User: The target is signal peptidase I from Actinomycetes: MAWWIRVTVRGHSMSPTLHDGQRLVARRLRRHPRRGDVIVFRVPDDELPHRIKRVAAVAGDPLPDWLAPALPGLSHVPPGHVAVVGDNPRSQDSRQLGLVDCRDVLGRVPGT
The starting design is a 64-residue minibinder: MKLKVKKDKNGITVEVLDGKRELAHAFIDKNGKVTSFRPRYSVFKNPEIKAQFFGAIKKAKEAQ
Where does it sit?

Advisor: It covers the target's L71–L74 loop, nearby P78, H81 and L97–L99, and a stretch containing V43 and the acidic D45 and D46. Every structure and binding outcome here is computed, not measured.

User: What does F44→Y + K50→W do to the binder?

Advisor: F44, in the first helix, packs against target L71, L97 and G98; K50, in the second, hydrogen-bonds to target A70's backbone. Predicted affinity is about unchanged. The pose shifts: Y44 trades L97 for L99, and W50 lies against L71, P72 and L74, while binder V34 and F37 leave L74. Gains and losses may cancel.

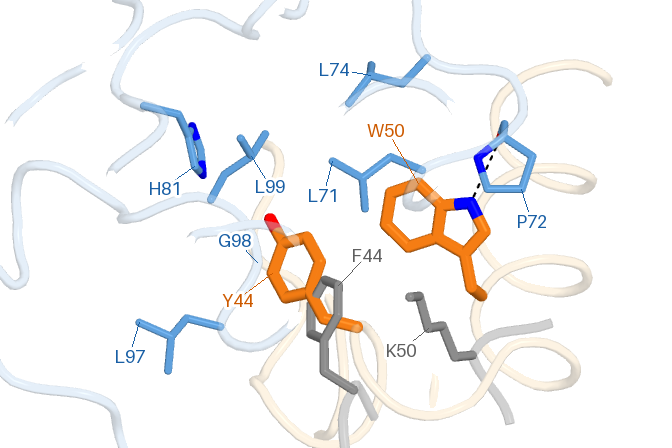
F44→Y + K50→W near target L71, P72, L74 and L97–L99, with old side chains gray, new ones orange and target residues blue. In every panel, a dashed line is a polar contact in that particular model; some don't hold up in repeat predictions, and the text doesn't count them.

User: And Y41→F + F54→K?

Advisor: Y41, in the first helix, touches target V43, D46 and L97; F54, in the second, covers L71, P72 and L74. This mutant ranks far lower, with no reliable pose. A charge against that nonpolar loop is a plausible cause, though the mutations aren't separated.

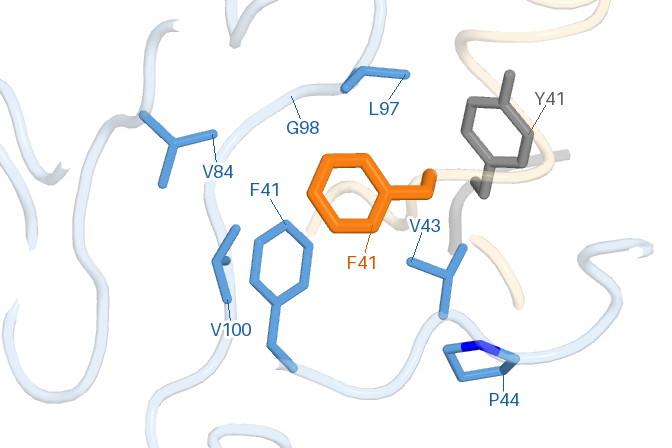
Y41→F beside the target's own F41, V43, P44 and L97.

User: What about Y41→L?

Advisor: It replaces the same ring against target V43, D46 and L97. The mutant is predicted to bind much more tightly and becomes the running best. Leucine keeps those partners, and binder F44 also reaches target Q96. A smaller aliphatic side chain probably fits better between V43 and L97.

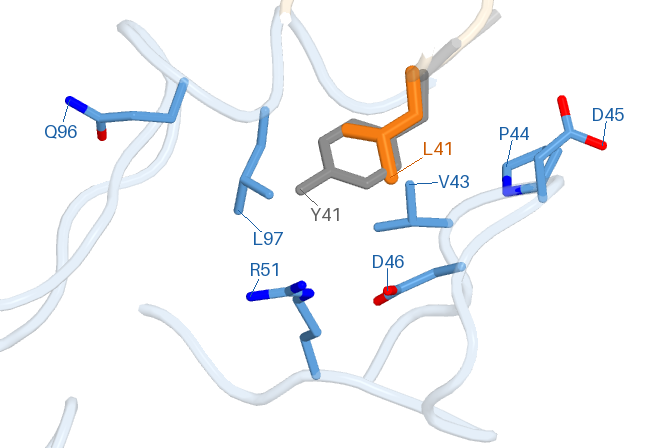
Y41→L among target V43, D46 and L97.

User: V14→I + K59→E?

Advisor: Neither V14, in the second strand, nor K59, in the second helix, steadily touches the target. The ranking hardly moves. The replacements also stay clear, though binder R40 stops packing on target D45.

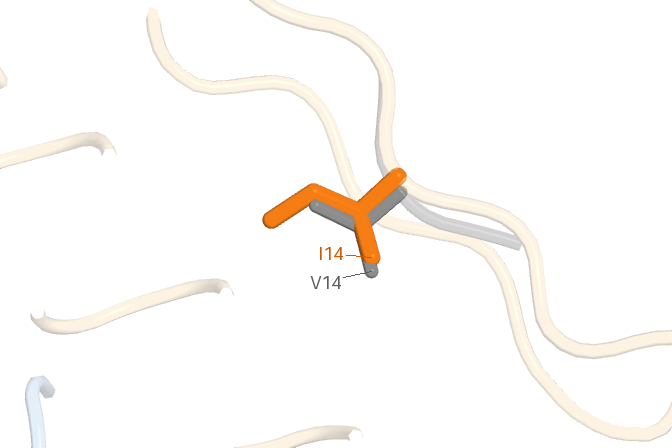
V14→I, with no target residue close enough to draw.

User: K59→E alone?

Advisor: That lysine lies outside the interface, and predicted affinity holds level. R40's packing slips again, but the reversed charge finds no partner, which likely explains the indifference.

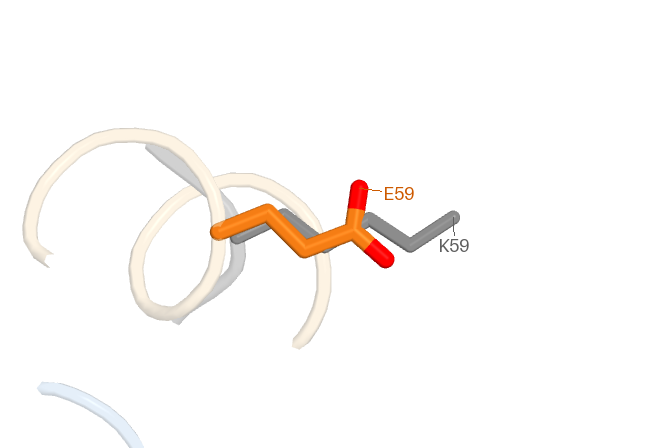
K59→E, with no target residue nearby.

User: And V14→I alone?

Advisor: The valine has no target partner, and the mutant ranks about the same. Isoleucine finds none either, and R40 loses the same packing. Neither mutation is kept.

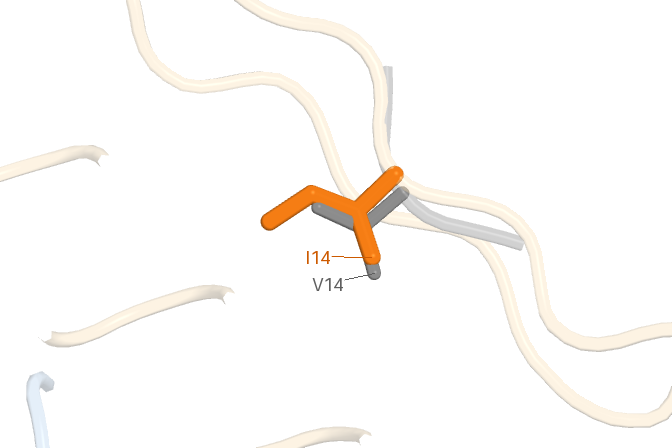
V14→I, away from any target residue.

User: What happens with F44→Q?

Advisor: In the running best, F44 rests on target L71, Q96, L97 and G98. Predicted affinity falls. Glutamine retains only G98, and a new salt bridge from binder R38 to target D101 doesn't compensate. A polar amide probably suits these leucines poorly.

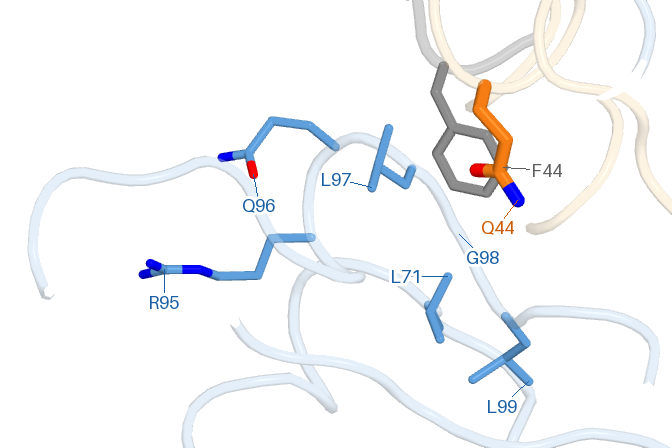
F44→Q near target L71 and Q96–G98.

User: F37→R + K58→Q?

Advisor: F37, in the fourth strand, nestles among target L74, P78, H81 and L99, with a backbone hydrogen bond to H81. K58, in the second helix, only grazes G73. The mutant ranks far lower and cannot be placed with confidence. Charging F37's largely nonpolar pocket is the likelier cause, but neither mutation is tested alone.

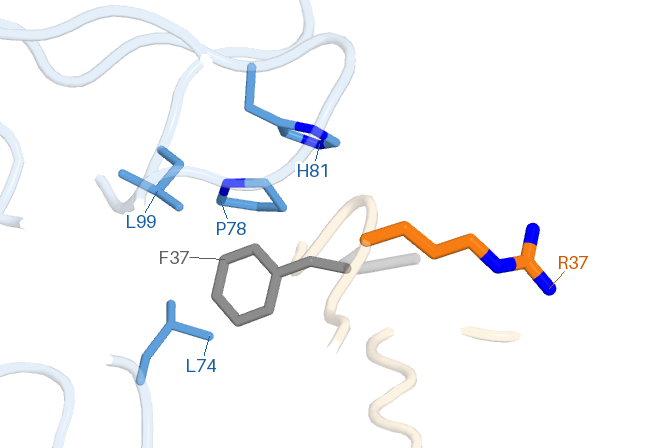
F37→R among target L74, P78, H81 and L99.

User: How about L41→R?

Advisor: L41 sits against target V43, D46 and L97. With arginine, the design is predicted to bind much more weakly. It forms a salt bridge with D46 and hydrogen bonds to Q92 and Q96's backbone, but loses L97 and approaches the target's positive R51. Repulsion and lost packing apparently outweigh the polar gains.

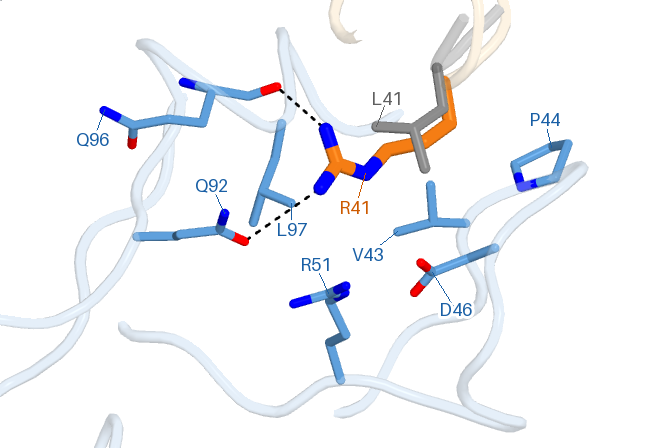
L41→R near target V43, D46, R51, Q92 and L97.

User: R21→N?

Advisor: R21, in the third strand, forms a salt bridge with target D45. Predicted affinity stays much the same. Asparagine makes no lasting contact, so the bridge seems dispensable, perhaps because binder R40 also pairs with D45.

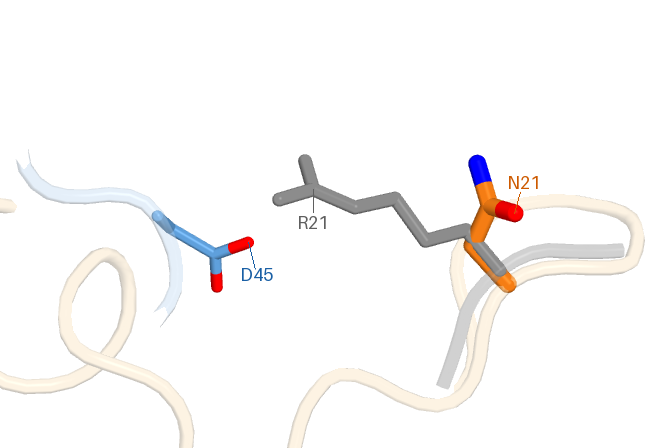
R21→N near target D45.

User: What does F44→I do?

Advisor: It removes the ring lying on target L71 and Q96–G98. The mutant ranks about level with the running best. Like glutamine, isoleucine keeps only G98, and binder I57 also leaves target G73. The contacts don't explain why it fares better than glutamine; nonpolar character may be what counts.

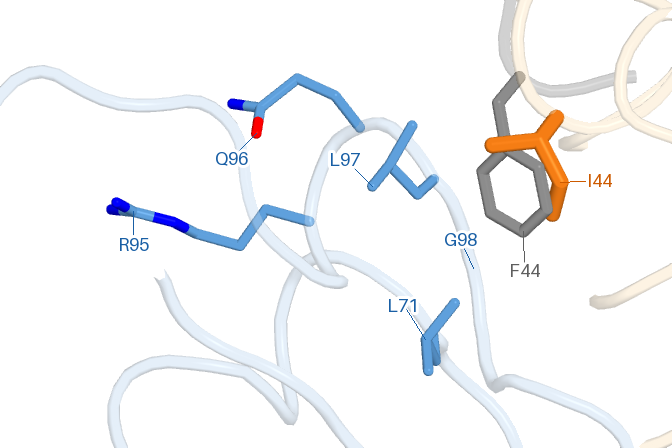
F44→I near target L71 and Q96–G98.

User: K61→Y?

Advisor: K61, late in the second helix, lies against target G73. Predicted affinity drops sharply, and no dependable pose emerges. A rigid ring may crowd the loop where flexible lysine fits, though that light contact hardly explains so large an effect.

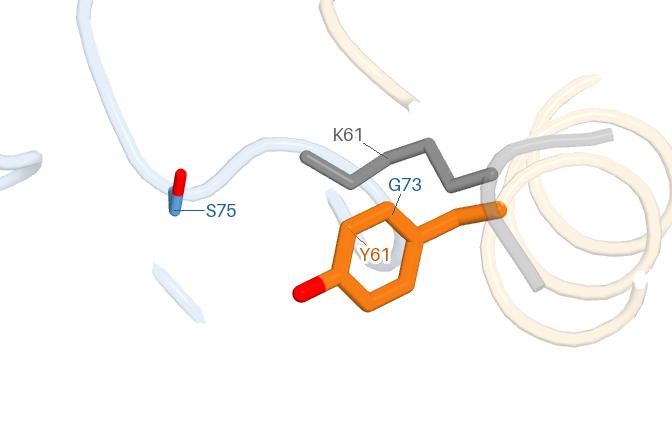
K61→Y beside target G73 and S75.

User: And R40→Y?

Advisor: R40, in the loop before the first helix, packs on target D45 and forms a salt bridge with it. This mutant ranks far lower. Tyrosine touches P44 and D45 but cannot pair charges. That loss probably matters, since new salt bridges from binder R38 to target D101 and D104 don't rescue it.

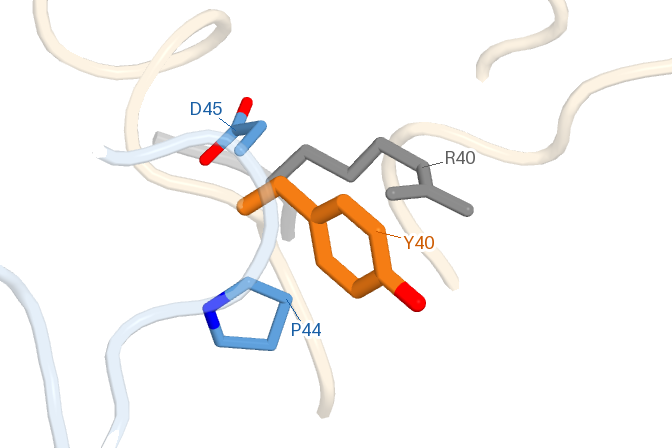
R40→Y beside target P44 and D45.

User: What about R38→V + R40→Y?

Advisor: R38, in the fourth strand, sits near the target's like-charged R103, while R40 pairs with D45. The mutant is predicted to bind more weakly than the running best, though the drop is smaller than with R40→Y alone. V38 has no steady partner, Y40 touches only P44, and binder R21 loses its bridge to D45. Relief from R103, or new backbone hydrogen bonds from binder L41 and S42 to D45, may soften the loss.

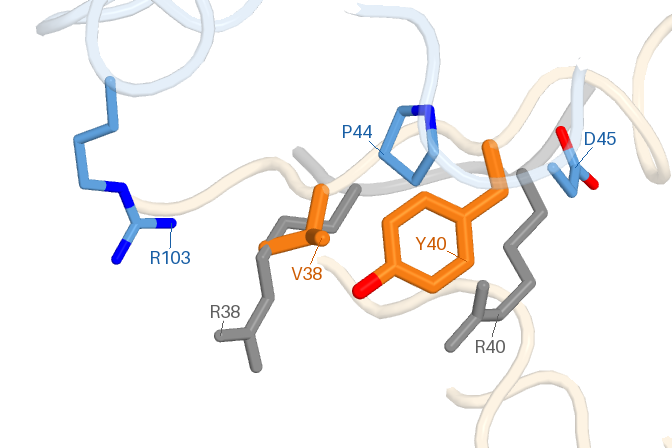
R38→V + R40→Y near target P44, D45 and R103.

User: F54→L?

Advisor: In the running best, F54 covers target L71 and P72. Predicted affinity falls steeply, leaving no trustworthy pose. Leucine is nonpolar too, so the ring's size or flat face is probably needed.

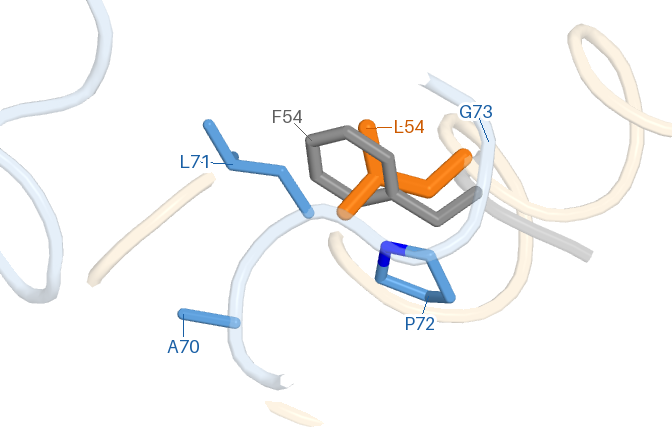
F54→L beside target A70–G73.

User: And K50→W + F54→W?

Advisor: K50 hydrogen-bonds to target A70's backbone, next to F54's seat on L71 and P72. The mutant ranks far lower, without a settled pose. W50 is tolerated alongside Y44, so suspicion falls on W54, or on two bulky rings competing for one loop.

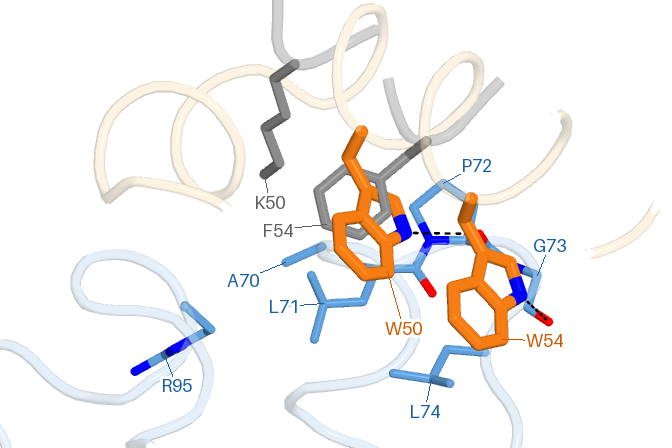
K50→W + F54→W along target A70–L74.

User: What does L17→K + P39→V do?

Advisor: L17, in the second strand, and P39, in the fourth, make no steady target contact. Predicted affinity rises greatly, making this the running best. Neither replacement touches the target, but binder R38 gains salt bridges to D101 and D104, and S42 hydrogen-bonds to D45. The effect seems indirect, perhaps through the binder's backbone shape.

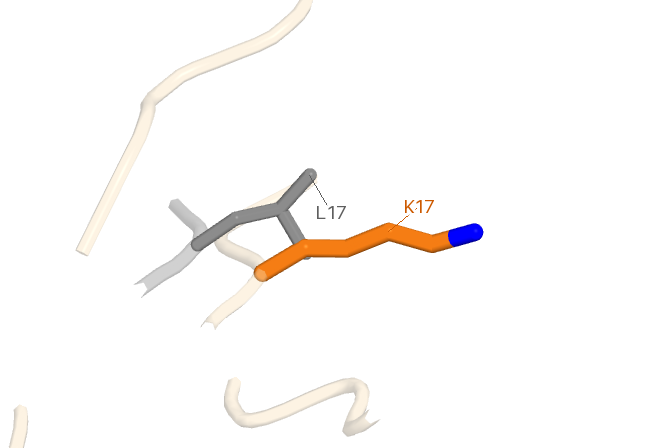
L17→K, with no target residue within drawing distance.

User: And V39→P, keeping K17?

Advisor: V39 has no target partner. Restoring proline is predicted to weaken binding greatly. P39 makes no contact either, but binder R38 loses target D104, and S42 lets go of D45. The gain therefore depends on V39; whether K17 helps is unresolved. Proline restricts the backbone and lacks an amide hydrogen, so it may distort the strand and misplace its neighbours.

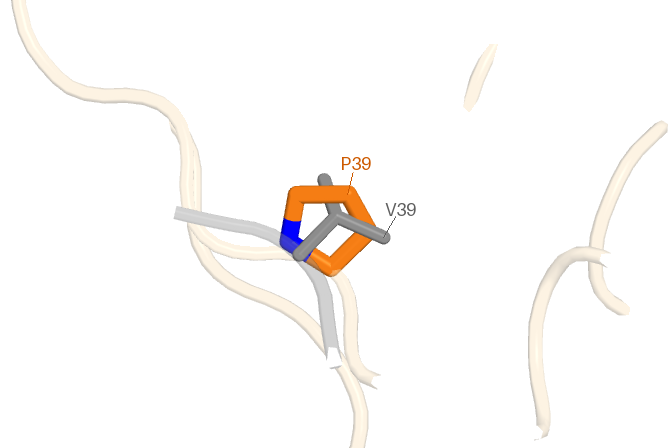
V39→P, with no target residue in range.

User: Which design is best overall?

Advisor: The one carrying L17→K + P39→V + Y41→L, which ranks far above the start and has a confidently predicted interface: MKLKVKKDKNGITVEVKDGKRELAHAFIDKNGKVTSFRVRLSVFKNPEIKAQFFGAIKKAKEAQ

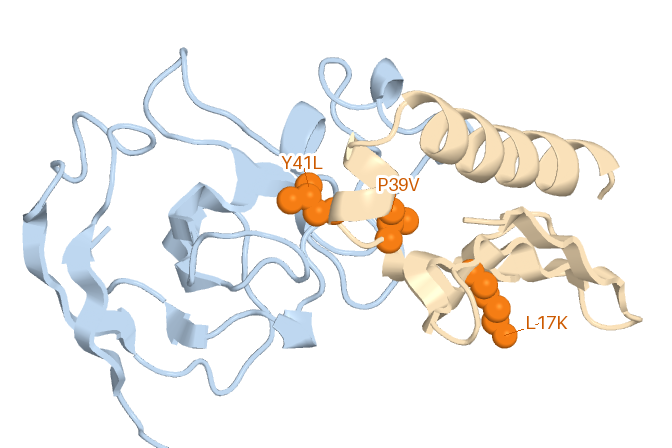
The final complex, with the target pale blue, the binder pale orange and side chains that differ from the start as orange spheres.

User: What does this target want from a binder?

Advisor: The predictions favor well-fitted nonpolar packing flanked by positive charges. At binder position 41, they prefer leucine against target V43 and L97 to tyrosine or arginine. At 54, they favor phenylalanine on L71 and P72, with every replacement tried ranking far lower, alone or in a pair. F37 fills the pocket of L74, P78, H81 and L99, though its evidence comes from a double mutant. Position 44 takes phenylalanine or isoleucine better than glutamine.

Around that core, the predictions favor R40 pairing with target D45, and valine at 39, which appears to help binder R38 and S42 reach their acidic partners. Positions 14, 21 and 59 tolerate the changes tried. Avoid proline at 39, tyrosine at 40 or 61, and charged side chains in the nonpolar patches, even when they offer a salt bridge.